# Shaping a minibinder against a DUF3846 domain protein

The binder covers a largely hydrophobic surface of helices and neighboring loops on a DUF3846 domain-containing protein from Ruminococcus sp. All structures and shifts in binding described here come from calculation, not experiment.

The target's sequence: MNSEQFALLRIPSYGRMQMIPLTEKDVSERMLAGLLETDVTERMRVPAVPDSFPPDAVLCYFIDARGGERELPVNFIGTCFYHTGCPIYGDLILAICAQDSDLAAISGFTAEQYQTLADWLTEQFGSYLDRPENLS

The starting binder, 65 residues long: DELDRRARRVARHYRPAIREQFELASRSFSRDALQWLLDVLLPRVEAIEAGELDPASSGFDFAPR

Structure prediction before any mutation:
């Protein structure tokens, strides 16, 4: 019986989309804070999900809550997801939340879910997901 | 095209390095995604142009006047 691989999806403000492999499905807020190099994360819902995701799954992204204060670069993809607020700053880490709540359990993507998400993001954002970190 | 005009309007307010990233996003995003982005950014740009918002408090990436 094969172990199922799980991963998070990171969208940096600059540079290429990244897969973050996980050793287990469950994700803690402390893990996310460590990945974002912050003490405080903010959880927000992506307003649309790929069609093939389970209907009760909530796609979320996590950011450094102090990203603006720390002068992290604007994330144009995150700014799209927020839609109605201020610009979003810093890297995004995408994950599945059990429900739309700050207390909901957080899990990574299966390989199939990750690929579906990556394809959906490519459809919306094109070559920007593969952009070089520094533009000349 | 109206969407392209709005994108260029927003681009002018960014500092040069960020402007290059924004312009790449403008060329790369689907039309729907670009519209989503501009829906967030254009009101801020309009407020800056009207003198109602300080560029420094709008998100750190806009150039001062």

Each trial changes the template, meaning the best binder so far, and is compared with it.

## Threonine in place of Ile18 and Ser30, methionine in place of Phe29

Ile18 only grazes the target, Phe29 lies against target Phe76, Ile77, Cys80, Phe125 and Tyr128, and Ser30 hydrogen-bonds to target Gln124. What comes of replacing all three?

Predicted binding is improved, and this becomes the template. Met29 keeps the aromatic partners, Thr30 retains a bond to Gln124 and meets Phe125, and Thr18 stays marginal. Binder Ser28 gains a backbone bond to Tyr128, so the loop may sit better, though no single change can be credited.

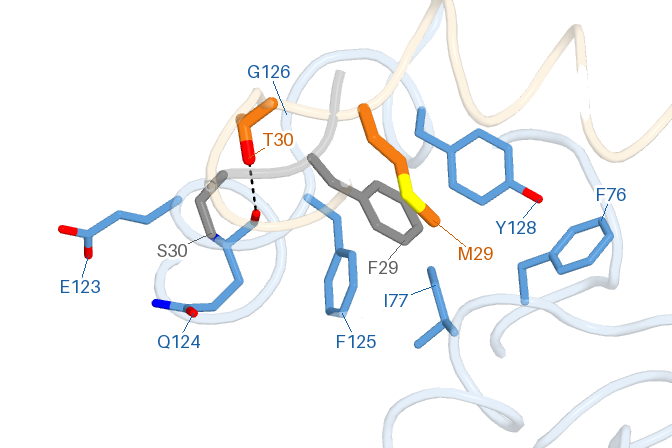
Methionine in place of Phe29 and threonine in place of Ser30, old side chains gray and new orange, with target residues including Phe76, Gln124 and Phe125 in blue. Here and below, any dashes link polar atoms that lie close in one sampled model; a bond that most other predictions lack is treated as absent in the text.

## Glutamine in place of Arg44, alanine in place of Arg65

Arg44 rests on target Gly85 and Cys86, while Arg65 has no lasting partner. Does the binder need these arginines?

The calculation favors replacing them, and both changes carry forward. Gln44 hydrogen-bonds to the backbone of Gly85, and binder Trp36 gains a bond to target His83. A neutral amide plausibly suits this exposed loop backbone.

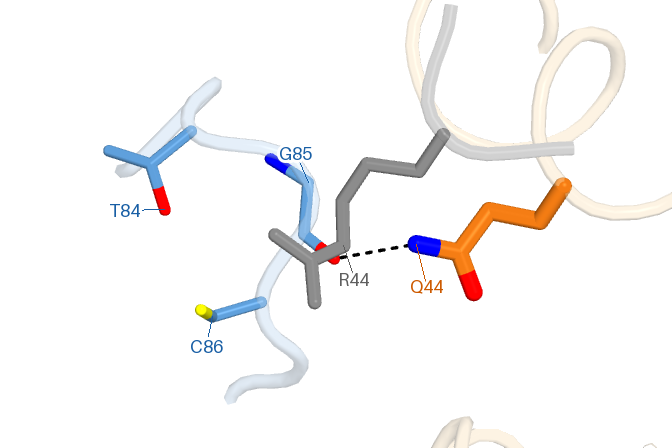
Glutamine in place of Arg44, beside target Gly85 and Cys86.

## Valine in place of Ala25, arginine in place of Trp36 and Phe60

Ala25 touches target Tyr128, Trp36 nestles among target Pro47, Cys80, Phe81, His83 and Phe125, and Phe60 covers target Thr79 and Gly85 through Pro87. How do the replacements fare?

Predicted affinity is far lower, so the template stands. The binder shifts: Val25 adds target Phe76, Arg60 moves toward target Glu71 and Tyr89, and Arg36 hardly makes contact. Charged chains probably substitute poorly for the rings.

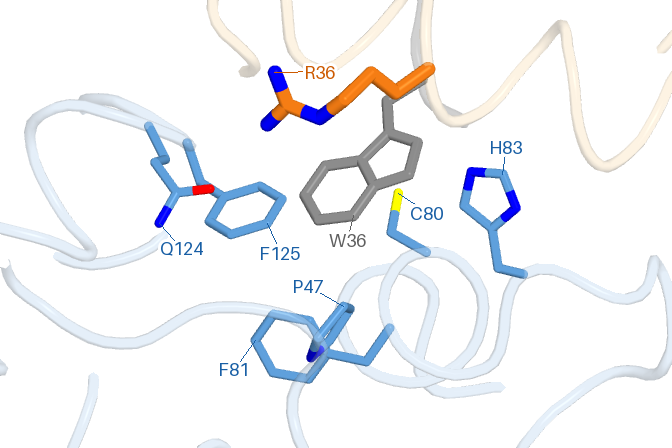
Arginine in place of Trp36, with target Cys80, Phe81 and Phe125.

## Alanine in place of Tyr14, phenylalanine in place of Leu24

Binder Tyr14 leans on target Phe76, and Leu24 on target Leu135. What if one site loses a ring and the other gains one?

The calculation strongly disfavors the pair. Phe24 adds target Tyr128 and Arg131, but Ala14 loses Phe76, which may matter more.

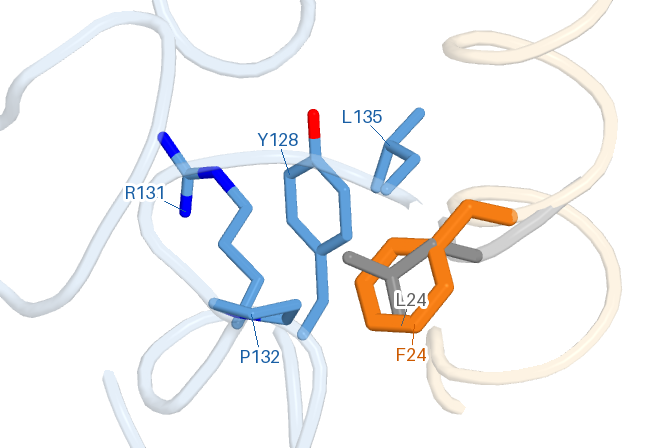
Phenylalanine in place of Leu24, near target Tyr128, Arg131 and Leu135.

## Valine in place of Leu24, glutamine in place of Met29

Leu24 meets target Leu135, and Met29 lies against target Phe125 and Tyr128. Do a shorter chain and an amide suit them?

Predicted binding is greatly reduced, and no reliable arrangement of the complex emerges. Polar glutamine may be ill suited to those aromatic neighbors.

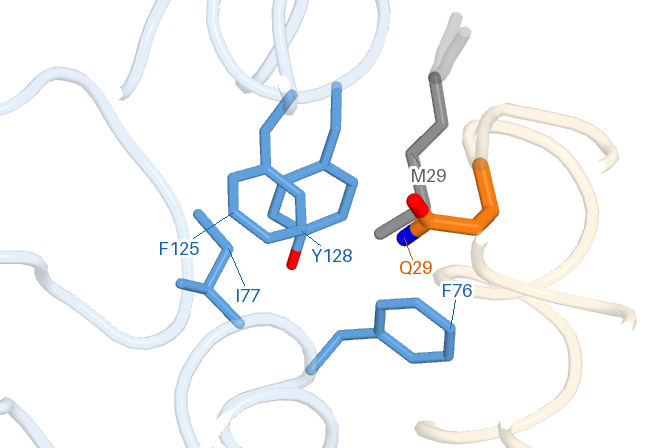
Glutamine in place of Met29, with target Phe125 and Tyr128.

## Arginine in place of Gln21, asparagine in place of Phe22

Gln21 touches the target's own Tyr14, and Phe22 its Phe76. What does greater polarity do here?

Predicted affinity is much lower, and the binder cannot be placed with confidence. Losing a hydrophobic partner for Phe76 is one possible cause.

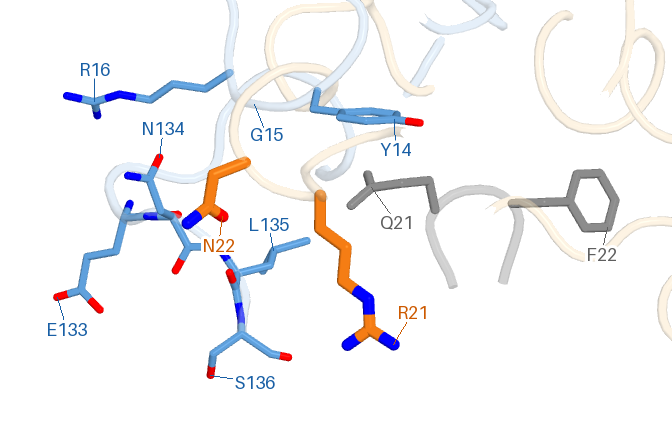
Arginine in place of Gln21 and asparagine in place of Phe22, overlaid on the template's pose near target Tyr14 and Leu135.

## Methionine in place of Ala33, leucine in place of Gln44

Ala33 sits against target Phe125, and Gln44 bonds to target Gly85. How does this helix take more hydrophobic side chains?

They are heavily disfavored by the calculation. Met33 adds target Gln124, but leucine's side chain cannot hydrogen-bond, and binder Ser28 loses bonds to target Ser127 and Tyr128. The missing bonds likely outweigh the extra packing.

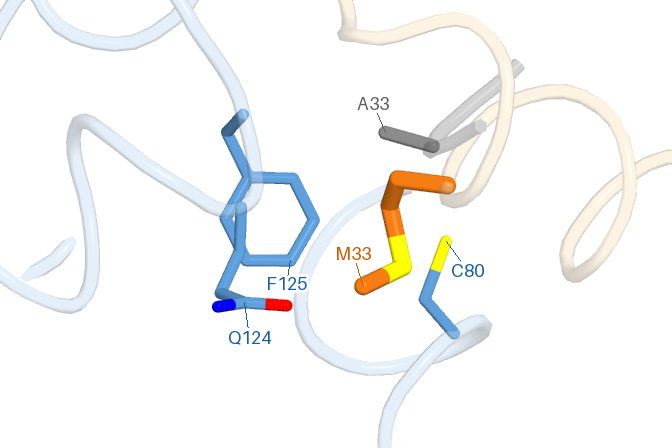
Methionine in place of Ala33, beside target Gln124 and Phe125.

## Valine in place of Phe22, methionine in place of Leu37

Both old residues contact target Phe76, and Leu37 also reaches target Thr79 and Cys80. Will other hydrophobic shapes serve?

Predicted binding is sharply reduced, leaving no trustworthy model of the contacts. The surface around Phe76 may demand particular shapes.

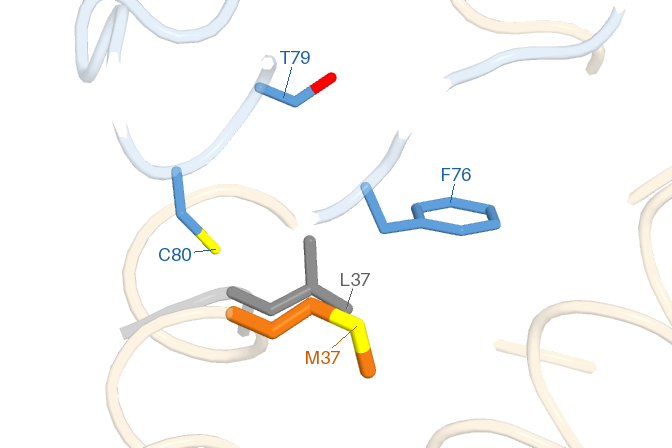
Methionine in place of Leu37, with target Phe76, Thr79 and Cys80.

## Arginine in place of Glu20, isoleucine in place of Leu24

Glu20 has no consistent partner, and Leu24 touches target Leu135. What follows from reversing a charge and moving a branch?

Predicted binding is essentially unchanged, and the template stays. Arg20 brushes target Ser136, while Ile24 meets target Tyr128 and Arg131, apparently an even trade at the rim.

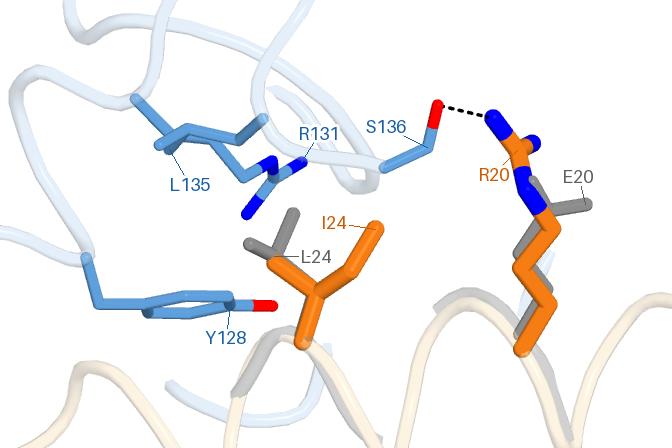
Arginine in place of Glu20 and isoleucine in place of Leu24, near target Tyr128, Arg131 and Ser136.

## Valine in place of Tyr14, lysine in place of Leu24, glycine in place of Ala33

The old residues touch target Phe76, Leu135 and Phe125, respectively. How does the interface respond?

Predicted affinity ends up far lower. Lys24 keeps Leu135 and Gly33 makes a backbone bond to target Gln124, but Val14 loses Phe76 and binder Trp36 loses target His83. Those lost ring contacts may explain the drop.

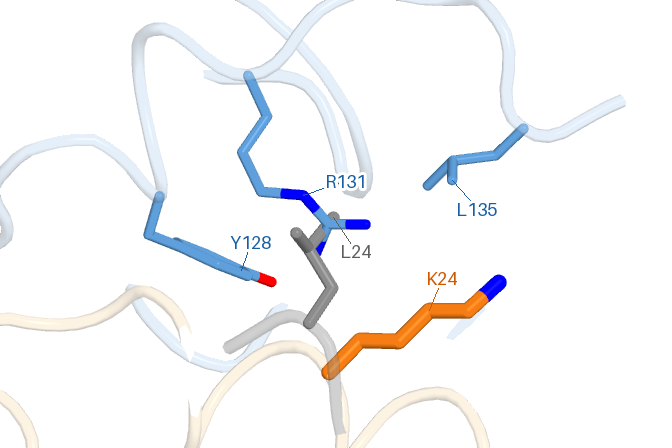
Lysine in place of Leu24, with target Arg131 and Leu135.

## Arginine in place of Leu24, asparagine in place of Phe60

Leu24 contacts target Leu135, while Phe60 spans target Thr79 and Gly85 through Pro87. Can polar residues take over?

The calculation disfavors them. Arg24 turns to target Tyr14, which binder Gln21 gives up. Asn60 bonds to the Gly85 backbone and keeps Pro87, but probably covers too little surface.

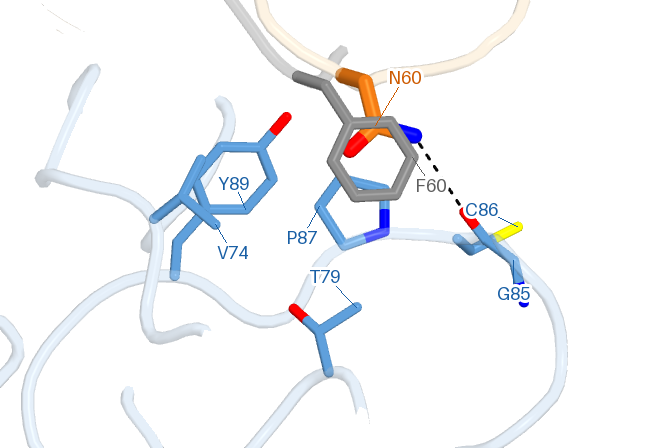
Asparagine in place of Phe60, near target Thr79, Gly85 and Pro87.

## Glutamine in place of Glu20, valine in place of Phe22

Glu20 makes no regular contact, and Phe22 meets target Phe76. What happens without the charge and the ring?

Predicted binding is greatly reduced. Gln20 skims target Leu135 and Val22 still reaches Phe76, but binder Tyr14 loses Phe76 and binder Leu37 loses target Thr79. Phe22 may help position its neighbors.

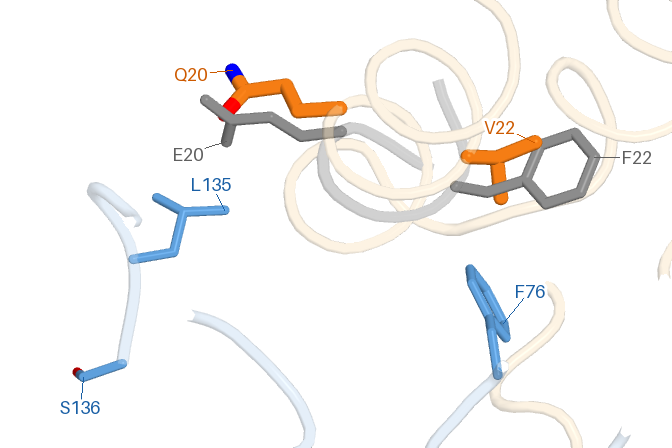
Glutamine in place of Glu20 and valine in place of Phe22, with target Phe76 and Leu135.

## Valine in place of Ala25, asparagine in place of Ser28, leucine in place of Trp36

Ala25 touches target Tyr128, Ser28's backbone bonds to target Ser127 and Tyr128, and Trp36 occupies the patch around target Phe81. Does this combination fit?

It is strongly disfavored by the calculation. Val25 switches to target Phe76, Asn28 loses the backbone bonds, and Leu36 retains only target His83. Losses at both 28 and 36 could contribute.

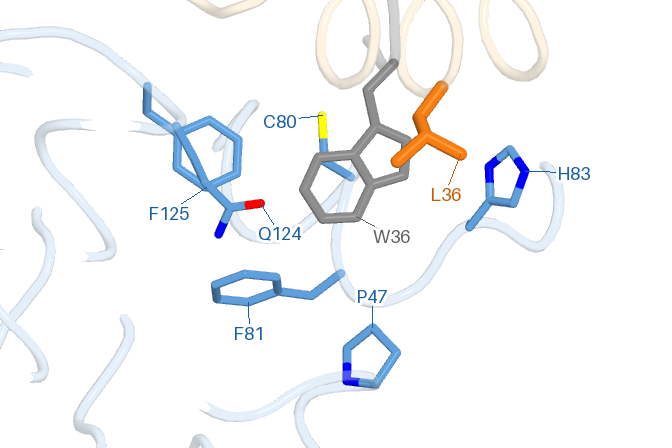
Leucine in place of Trp36, with target Phe81, His83 and Phe125.

## Isoleucine in place of Glu20, proline in place of Leu37

Glu20 lacks a stable partner, whereas Leu37 lies across target Phe76, Thr79 and Cys80. What do these changes within helices bring?

Predicted affinity is much lower, and the binder's placement is uncertain. Proline lacks the backbone hydrogen that a helix uses, so it may distort this one.

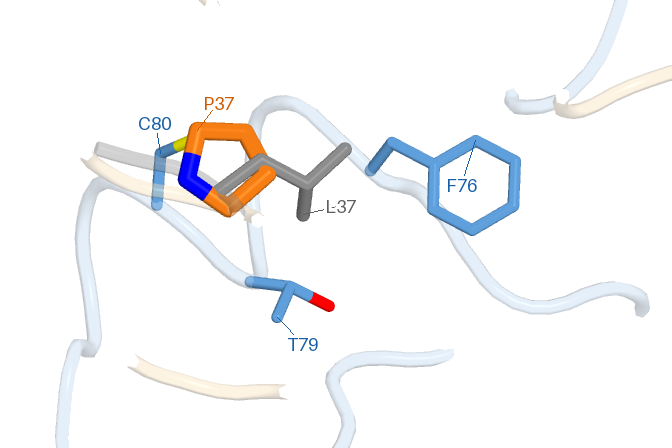
Proline in place of Leu37, overlaid on the template's pose beside target Phe76, Thr79 and Cys80.

## Serine in place of Asp32, arginine in place of Trp36

Asp32 holds no lasting contact, while Trp36 combines broad packing with bonds to target Cys80 and His83. Is a more positive helix useful?

Predicted binding is reduced. Ser32 remains unengaged, and Arg36 bonds to the same two residues without the packing, suggesting that tryptophan's flat surface matters.

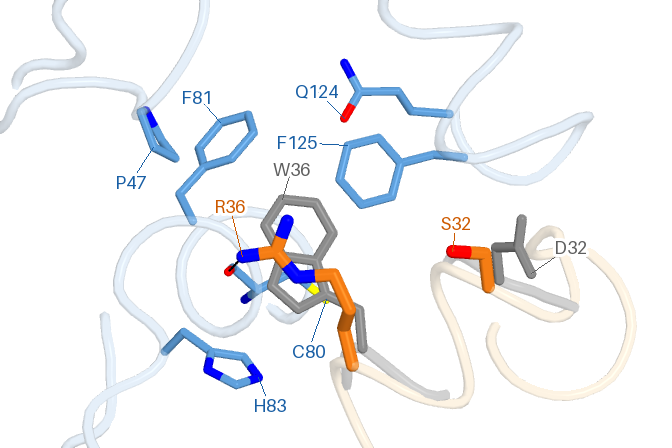
Serine in place of Asp32 and arginine in place of Trp36, with target Cys80 and His83.

## Phenylalanine in place of Tyr14, alanine in place of Ser26

Binder Tyr14 rests on target Phe76, and Ser26 has no regular partner. Does removing their hydroxyls matter?

Predicted affinity is higher, making this the new template. Phe14 keeps Phe76, Ala26 stays off the interface, and binder Phe60 gains target Val74. These small differences do not clearly explain the gain.

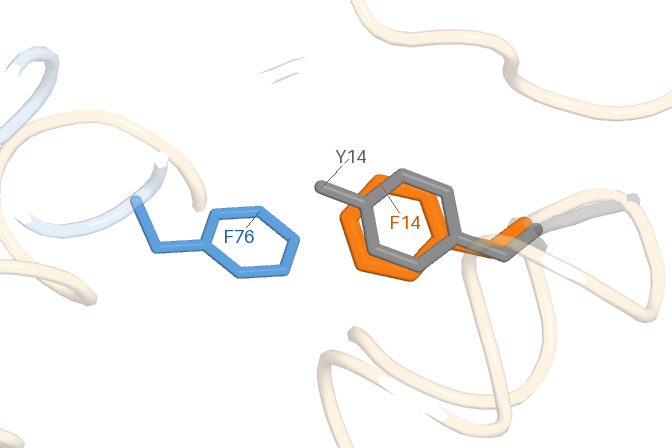
Phenylalanine in place of binder Tyr14, beside target Phe76.

## Tryptophan in place of Gln21 and Phe60

Gln21 touches target Tyr14 and Leu135, and Phe60 covers target Val74, Thr79 and Gly85 through Pro87. What do larger side chains offer?

The calculation strongly disfavors them. Trp21 adds target Glu133 and Asn134, and Trp60 adds target Phe76 and a bond to Gly85. However, binder Gln44 loses its own Gly85 bond and binder Leu24 loses target Arg131, perhaps through crowding.

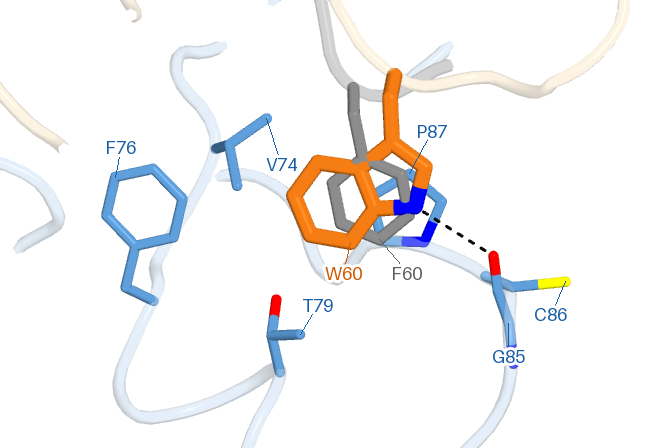
Tryptophan in place of Phe60, near target Phe76, Gly85 and Pro87.

## What this target wants from a binder

The best design carries Phe14, Thr18, Ala26, Met29, Thr30, Gln44 and Ala65, and its predicted binding is greatly improved over the start.

Its sequence: DELDRRARRVARHFRPATREQFELAARSMTRDALQWLLDVLLPQVEAIEAGELDPASSGFDFAPA

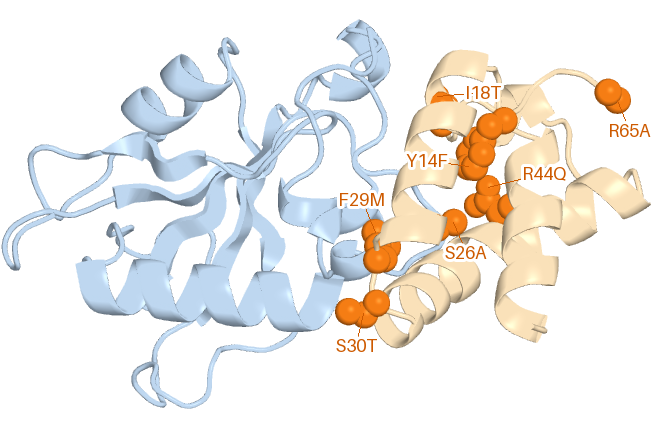
The final complex, with the target pale blue, the binder pale orange and side chains that differ from the start as orange spheres.

Because the changes come in groups, preferences at single positions are inferences. The predictions favor surrounding target Phe76 with aromatic rings at binder positions 14 and 22 and leucine at 37. They favor tryptophan at 36 against target Cys80, Phe81 and His83, and phenylalanine at 60 with glutamine at 44 along the target's Gly85 loop. Across target Gln124 to Tyr128, they favor the binder's Met29 and Thr30, alanines at 25 and 33, and Ser28 with its backbone bonds intact.

Binder positions 20 and 24 appear to allow some variation. Elsewhere, the predictions argue against shrinking the interface rings or swapping them for polar chains, putting proline in a contact helix, and adding bulk at the cost of existing hydrogen bonds.